A histidine sits in a loop of the target, a UPF0102 protein from Gammaproteobacteria (USCGTAYLOR_00065), between a helix and a strand. The helix mixes leucines with polar and positively charged side chains, and together these features form the site for a 117-residue nanobody.

Target sequence: MKTGERGAWAESIALRYLGARGLRLLTRNYRCLAGEIDIVMKDNDTLVFIEVRYRASTDYGSPLETINHTKQTRILKTASHYLLTHRMSTGHAPCRFDVVVVTGVKPCTEWIKAAFQA

Starting nanobody: QVQLQESGGGLVQAGGSLRLSCAASGSINSNTLMGWYRQAPGKQRELVAVILSDFPSYADSVKGRFTISRDNAKNTVYLQMDSLRPEDTAVYYCNAYNLLSGGGDYWGQGTQVTVSS

Predicted structure:
């Protein structure tokens, strides 16, 4: 769930984490009728669409958080809309779909680059 | 390396329909953003519709009237244009862009669409 206080907090953690690693923020909470993308950033020349996930805790050996097909579809629909409306400003940049998982309250942050493809 | 060939343009009366086709030679896949642009004389080229995988998006000026689709088996993208208006008159260009690599921005030669009142 991305609309609650914990979701907004996790997105802020993810944004600070990625910013410290050189990514430049373009847009937060990009929405259209088809769906929503939590964060859009630039990683040098690459346009990055980022999904933020929050977990209260992790079990030992928990699988890497995968985005189910339904959520991937909504992200892809929303990215299609973003690319339509921002094509001139994005130029010819390659694109990537990343996931950031924020776990717990102290938090542990995990960045999964290229978590899925279109 | 991708080459794009548009077809299906022509002269049509307002309220009519046309279907544009864009045949690609070379590999396109689900990571290839396909799009239709148009350019009227003396105006800037504008993006009309895009499709990523099976997910289309449309410029506001054409929503509800135009439909973009792709047939990956035929390496072809279509633009069905209904309820055509004189302001839709333009050269329509097909575009392919590979999102993973970024550098593969390919354009067709264009096909003229003329909508008479």

All structures and outcomes here come from computation, and none has been checked by experiment. Residues are numbered sequentially along each chain, without an antibody numbering scheme. Each round mutates the nanobody and compares the result with the parent sequence, the best design so far.

## Round 1: position 99

What does L99→A do in CDR3?

Prediction: The modelled interaction gets much weaker. Leucine lies against target L83 and C95 and shares a backbone hydrogen bond with C95, whereas the alanine variant has no reliable pose. Alanine keeps the same backbone groups, so the missing hydrophobic bulk is the likely cause.

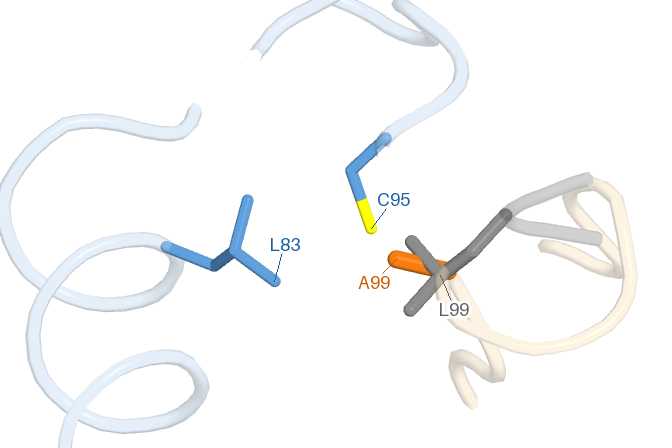
L99→A beside target L83 and C95, with the old side chain gray, the new one orange and target residues blue. Dashes in these pictures mark polar contacts in a single prediction; the text goes by what most predictions agree on, which may be fewer bonds.

## Round 2: position 57

How does S57→P fare in CDR2?

Prediction: Predicted affinity rises. Serine hydrogen-bonds to the backbone of target H81 and touches L84, while proline rests against both. The nanobody shifts: its Y37 reaches target H92 and its L52 meets L76, while S30 and N31 lose their hydrogen bonds to target A118 and L33 leaves L83. Proline's rigid ring may favor this arrangement. The mutation joins the parent sequence.

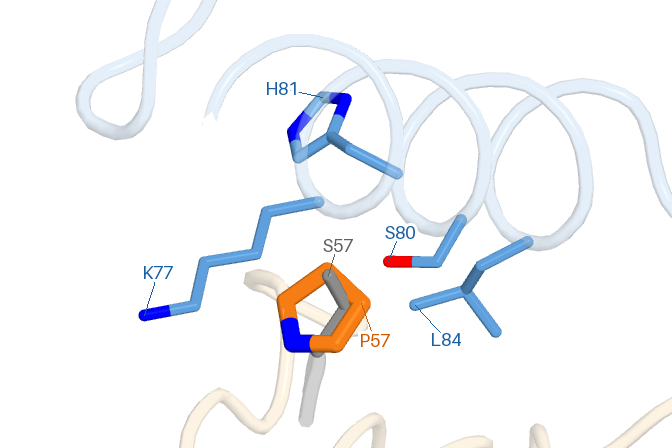
S57→P with target K77, S80, H81 and L84.

## Round 3: positions 53 and 105

What comes of pairing S53→R in CDR2 with D105→E in CDR3?

Prediction: The pair is predicted to improve binding. S53 has no lasting contact, but arginine touches and hydrogen-bonds to target T73. D105 only grazes target H92, while the longer glutamate lies against it, hydrogen-bonds to it and forms a salt bridge with R87.

Nanobody L33, Y37 and W107 also gain contacts with target L83, M88 and H92 respectively, though Y37 and N95 lose hydrogen bonds to H92. Extra reach plausibly helps at both positions, but the credit cannot be divided. Both mutations are carried forward.

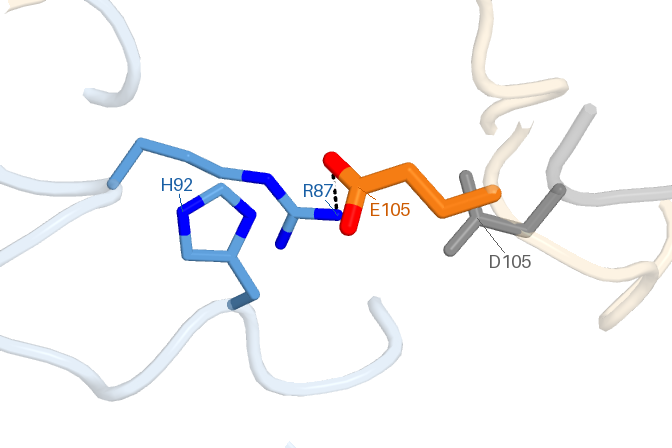
D105→E with target R87 and H92.

## Round 4: position 57

What happens with P57→V?

Prediction: Predicted affinity falls sharply. Valine touches target H81 and L84 just as proline does, so those contacts do not explain the drop. Elsewhere, nanobody L33, Y37 and F55 lose their contacts with target L83, M88 and H81. Proline's backbone constraint may help position its neighbors.

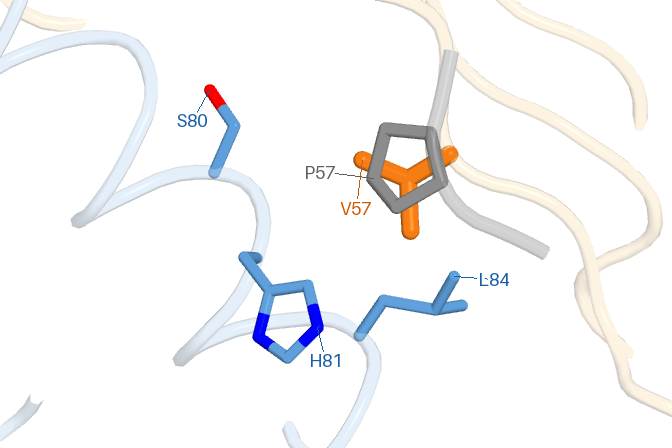
P57→V with target S80, H81 and L84.

## Round 5: position 57

And P57→S, which restores the starting residue?

Prediction: The predicted effect is strongly negative. Proline's fit against target H81 and L84 gives way to a complex that cannot be modelled with confidence. Serine does support a pose in the starting design, so its effect seems to depend on the surrounding sequence.

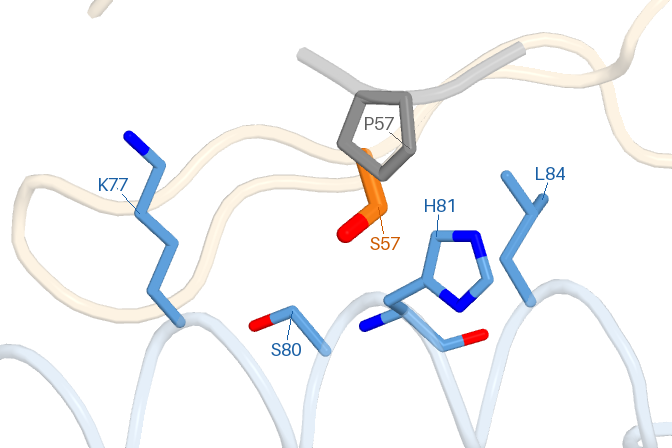
P57→S with target K77, S80, H81 and L84.

## Round 6: positions 31 and 105

How do N31→S in CDR1 and E105→D act together?

Prediction: They are predicted to impair binding severely, and no dependable pose emerges. N31 merely brushes target L76, Q117 and A118, whereas E105 engages R87 and H92. Aspartate keeps the charge but may be too short for the salt bridge, although N31→S could also contribute.

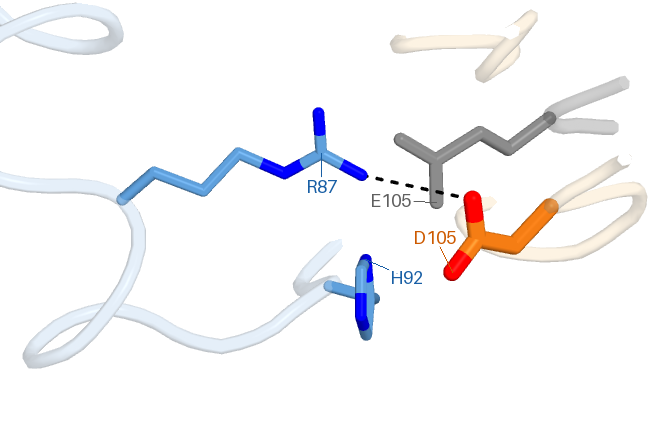
E105→D with target R87 and H92.

## Round 7: position 52

What is the effect of L52→S in CDR2?

Prediction: The modelled interaction becomes far weaker. Leucine nestles against target L76, K77 and S80 on the helix, and with serine the nanobody's placement is uncertain. A small polar side chain probably cannot cover that surface.

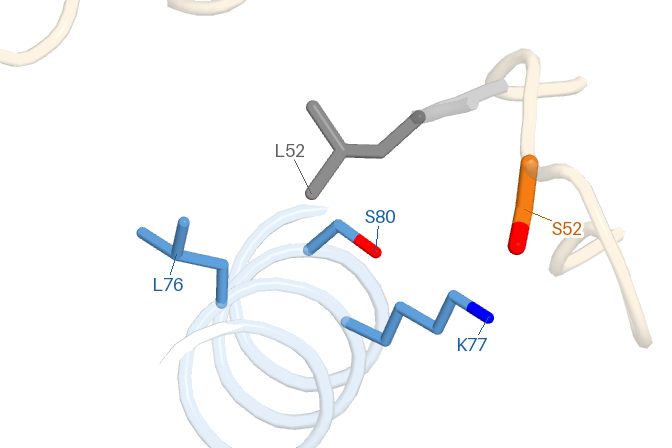
L52→S, with the variant laid onto the earlier design's pose, beside target L76, K77 and S80.

## Round 8: positions 52 and 54

What about L52→Y together with D54→L?

Prediction: Predicted affinity falls steeply, with no convincing pose. Tyrosine may crowd the space that L52 fills beside target L76, K77 and S80. Meanwhile, leucine cannot reproduce D54's salt bridge with target K77. Either change could account for the result.

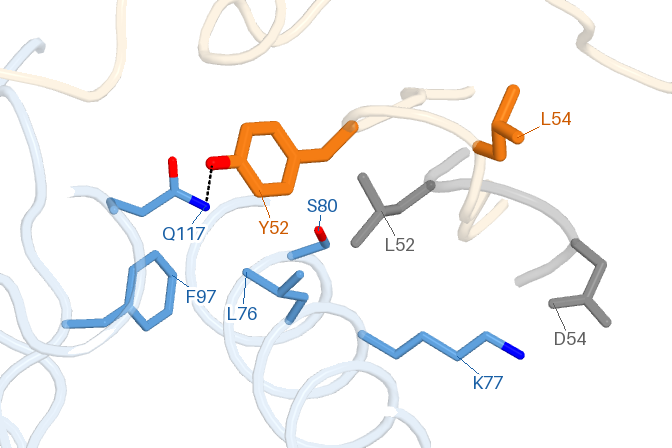
L52→Y and D54→L with target L76, K77, S80, F97 and Q117.

## Round 9: position 97

How does Y97→R play out in CDR3?

Prediction: A large negative effect is predicted. Tyrosine rests on target C95 and hydrogen-bonds to its backbone; arginine bonds to the backbone of A93 instead. Nanobody E105 loses its salt bridge with target R87, and L33 and Y37 lose contacts too. A new positive charge near R87 may disturb that pairing.

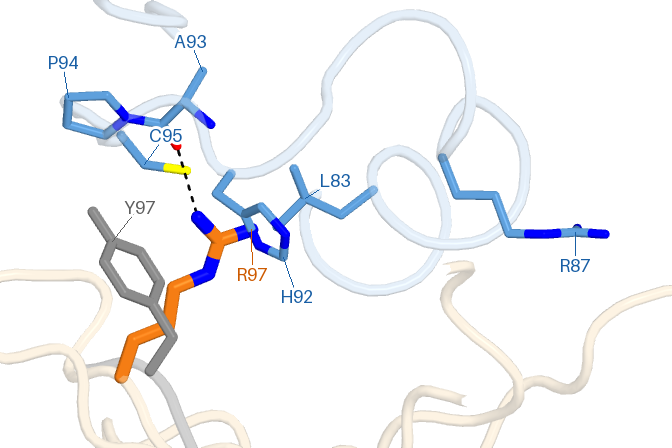
Y97→R with target L83, R87, H92, A93, P94 and C95.

## Round 10: positions 53 and 100

What follows from R53→Y plus L100→M in CDR3?

Prediction: The modelled interaction gets considerably weaker. Tyrosine spreads over target T73, L76 and K77 but lacks arginine's hydrogen bond to T73. Methionine keeps leucine's contacts with target L76, F116 and A118, trading F97 for Q117. Nanobody L33, Y37 and V50 also lose hydrophobic contacts. The new packing seems a poor exchange, though neither mutation can be singled out.

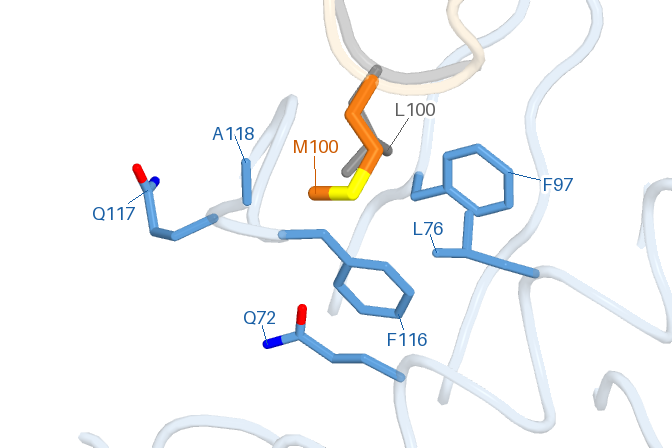
L100→M with target L76, F97, F116, Q117 and A118.

## Round 11: positions 31 and 100

Where do N31→Y and L100→W take the design?

Prediction: Predicted affinity falls. Position 31 goes from marginal contact to lying against target L76, K77 and S80. Tryptophan gives up leucine's contact with target F116, adds A79, L83 and C95, and hydrogen-bonds to S80. The pose shifts, with nanobody L33 moving from target L83 to R87 and Y37 leaving M88 and H92. The large rings appear to gain contacts at the expense of the existing fit.

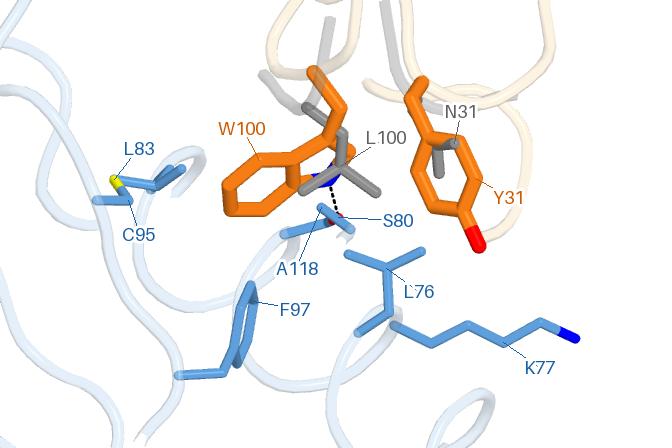
L100→W and N31→Y, with the old binder laid onto the new pose, near target L76, K77, S80, L83 and C95.

## Round 12: positions 33 and 97

What do L33→A in CDR1 and Y97→F do jointly?

Prediction: The predicted effect is heavily negative. L33 covers target S80 and L83, while alanine makes no stable contact. Lacking tyrosine's hydroxyl, the new phenylalanine loses the hydrogen bond to target C95 and lies against L83 and H92 instead. Nanobody Y37 and W107 also lose contacts. Both missing bulk and the missing bond could matter.

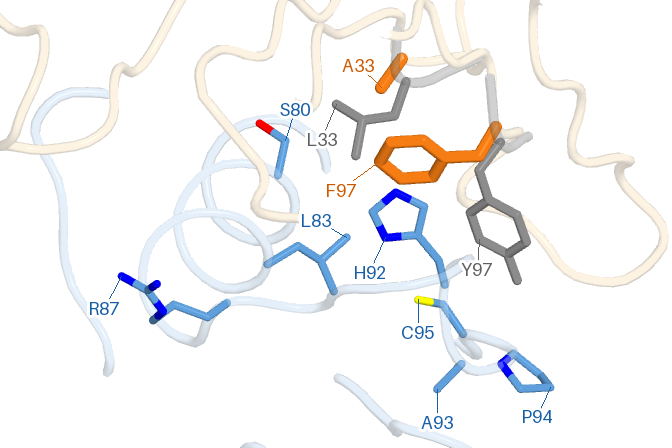
Y97→F and L33→A with target S80, L83, H92 and C95.

## Round 13: position 54

How does the design respond to D54→Q?

Prediction: This mutation is predicted to impair binding greatly. Aspartate forms a salt bridge with target K77, and the glutamine variant has no trustworthy pose. Glutamine is polar but neutral, suggesting that negative charge matters here. That also fits the leucine result in round 8.

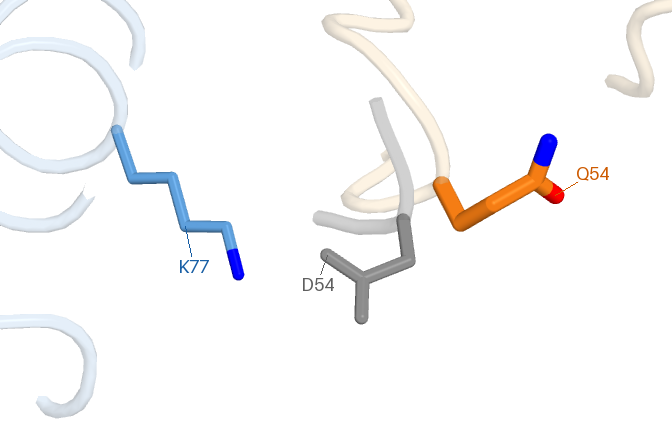
D54→Q with target K77.

## Round 14: position 31

What does N31→Y do on its own?

Prediction: The modelled interaction weakens drastically, leaving the pose unresolved. Asparagine's faint contacts with target L76, Q117 and A118 do not explain so large a loss. Tyrosine may not fit the parent arrangement. The smaller drop in round 11 suggests that L100→W partly compensates for it.

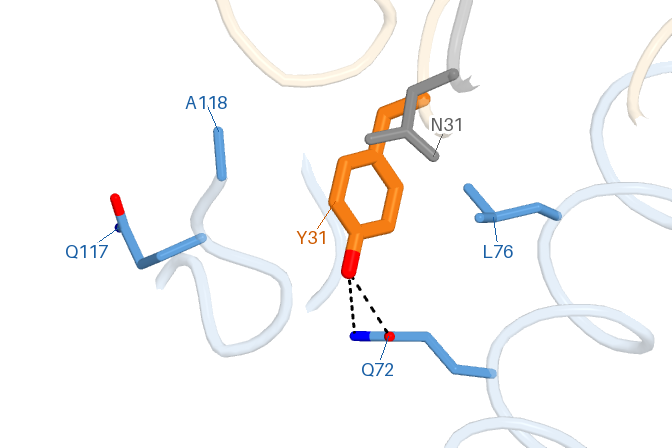
N31→Y with target Q72, L76, Q117 and A118.

## Round 15: positions 53 and 58

What results from R53→P with Y58→W, both in CDR2?

Prediction: Predicted affinity falls a long way, and no clear pose forms. Proline cannot supply R53's side-chain hydrogen bond to target T73 and may distort the loop. Y58 only skims target L84, but tryptophan adds bulk there, so the cause remains open.

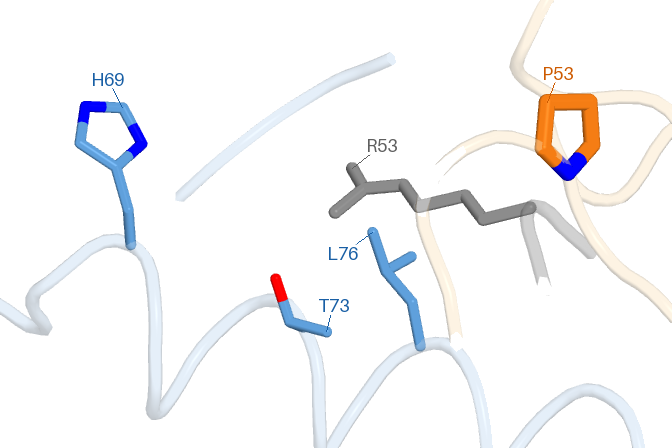
R53→P with target H69, T73 and L76.

## Round 16: positions 33 and 57

How does L33→Y combine with P57→K?

Prediction: The combination is predicted to impair binding substantially, with no settled pose. Tyrosine may be too large for L33's place against target S80 and L83. Lysine replaces P57's compact ring on target H81 and L84 with a flexible, charged chain. Given rounds 4 and 5, losing proline could be enough.

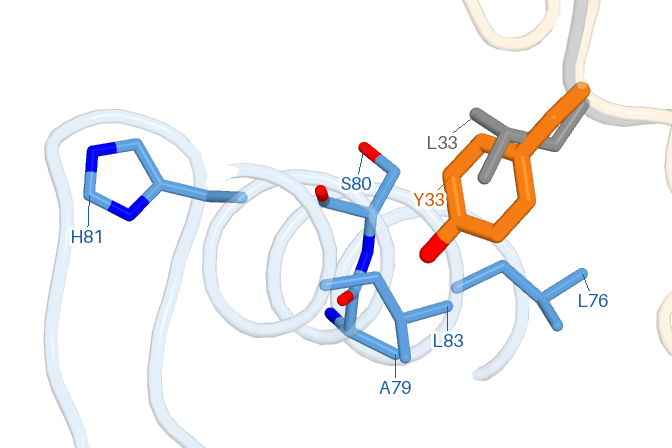
L33→Y, with the variant laid onto the earlier design's pose, near target L76, S80, H81 and L83.

## Round 17: position 58

What difference does Y58→F make?

Prediction: The modelled interaction gets much weaker. Tyrosine hardly meets target L84, while phenylalanine settles against H81. Nanobody D54 loses its salt bridge with target K77, and L33 and Y37 leave L83 and M88. Those losses may explain the drop, but the contacts do not show why removing a hydroxyl triggers them.

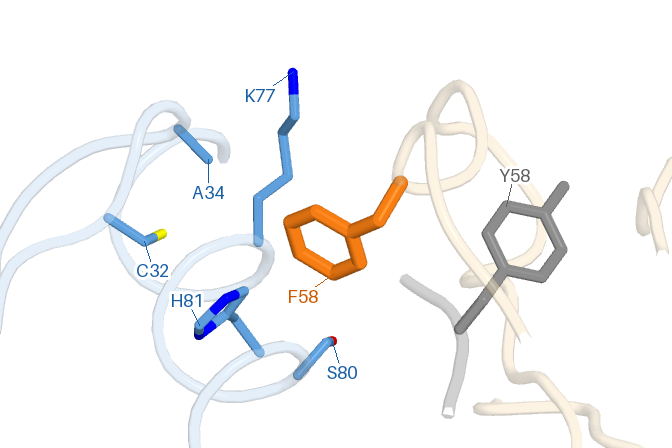
Y58→F, with the old binder laid onto the new pose, near target K77, S80 and H81.

## Round 18: positions 57 and 100

What is the outcome of P57→L with L100→R?

Prediction: The predicted effect is sharply negative, and the pose is undetermined. Leucine removes the proline ring beside target H81 and L84. Arginine brings a charge to the nonpolar patch of target L76, F97, F116 and A118 that L100 occupies. Both are plausible liabilities.

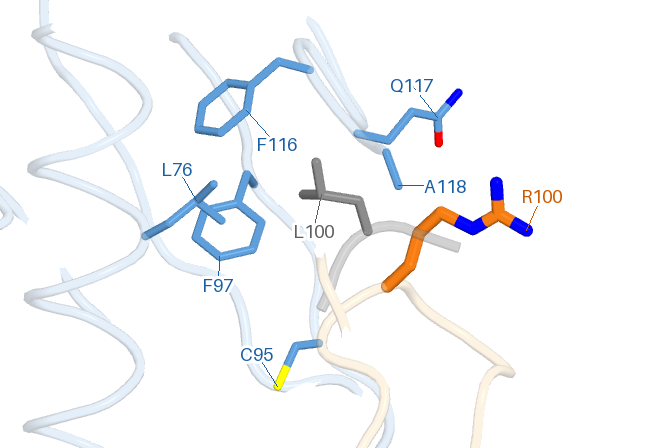
L100→R with target L76, C95, F97, F116, Q117 and A118.

## What the predictions favor

The best design comes from round 3 and carries S53→R, S57→P and D105→E. Its interface is modelled with confidence, and its predicted binding is far better than that of the starting nanobody.

Final nanobody: QVQLQESGGGLVQAGGSLRLSCAASGSINSNTLMGWYRQAPGKQRELVAVILRDFPPYADSVKGRFTISRDNAKNTVYLQMDSLRPEDTAVYYCNAYNLLSGGGEYWGQGTQVTVSS

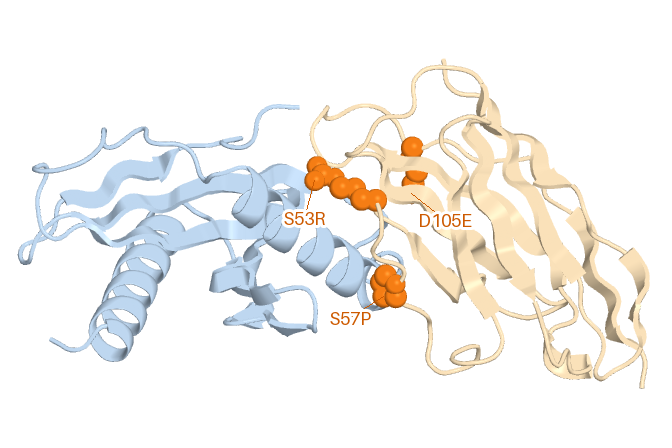
The whole final complex, with the target pale blue, the binder pale orange and side chains that differ from the start as orange spheres.

The predictions favor closely fitted hydrophobic side chains along the target's helix and the adjoining patch. Nanobody L33, L47, V50, L52, F55 and P57 cover the helix, with proline preferred at 57 over every alternative tried. In CDR3, L99 and L100 meet target L76 and F97, while the nanobody's framework residues Y37 and W107 rest on target H92.

Around this packing, the models favor polar partners with suitable charge and reach: nanobody D54 for target K77, E105 for R87 and H92, R53 for T73, and Y97 for the backbone of C95. Some of these preferences rest on paired mutations and are less certain.

The predictions argue against shrinking nanobody L52 or L99, neutralizing D54, or placing positive charge at 97 and possibly 100. They also disfavor tyrosine at 31 and removing the hydroxyl of Y58, even though both positions make little contact in the final design. On this target, a new contact appears to help only when the surrounding fit holds.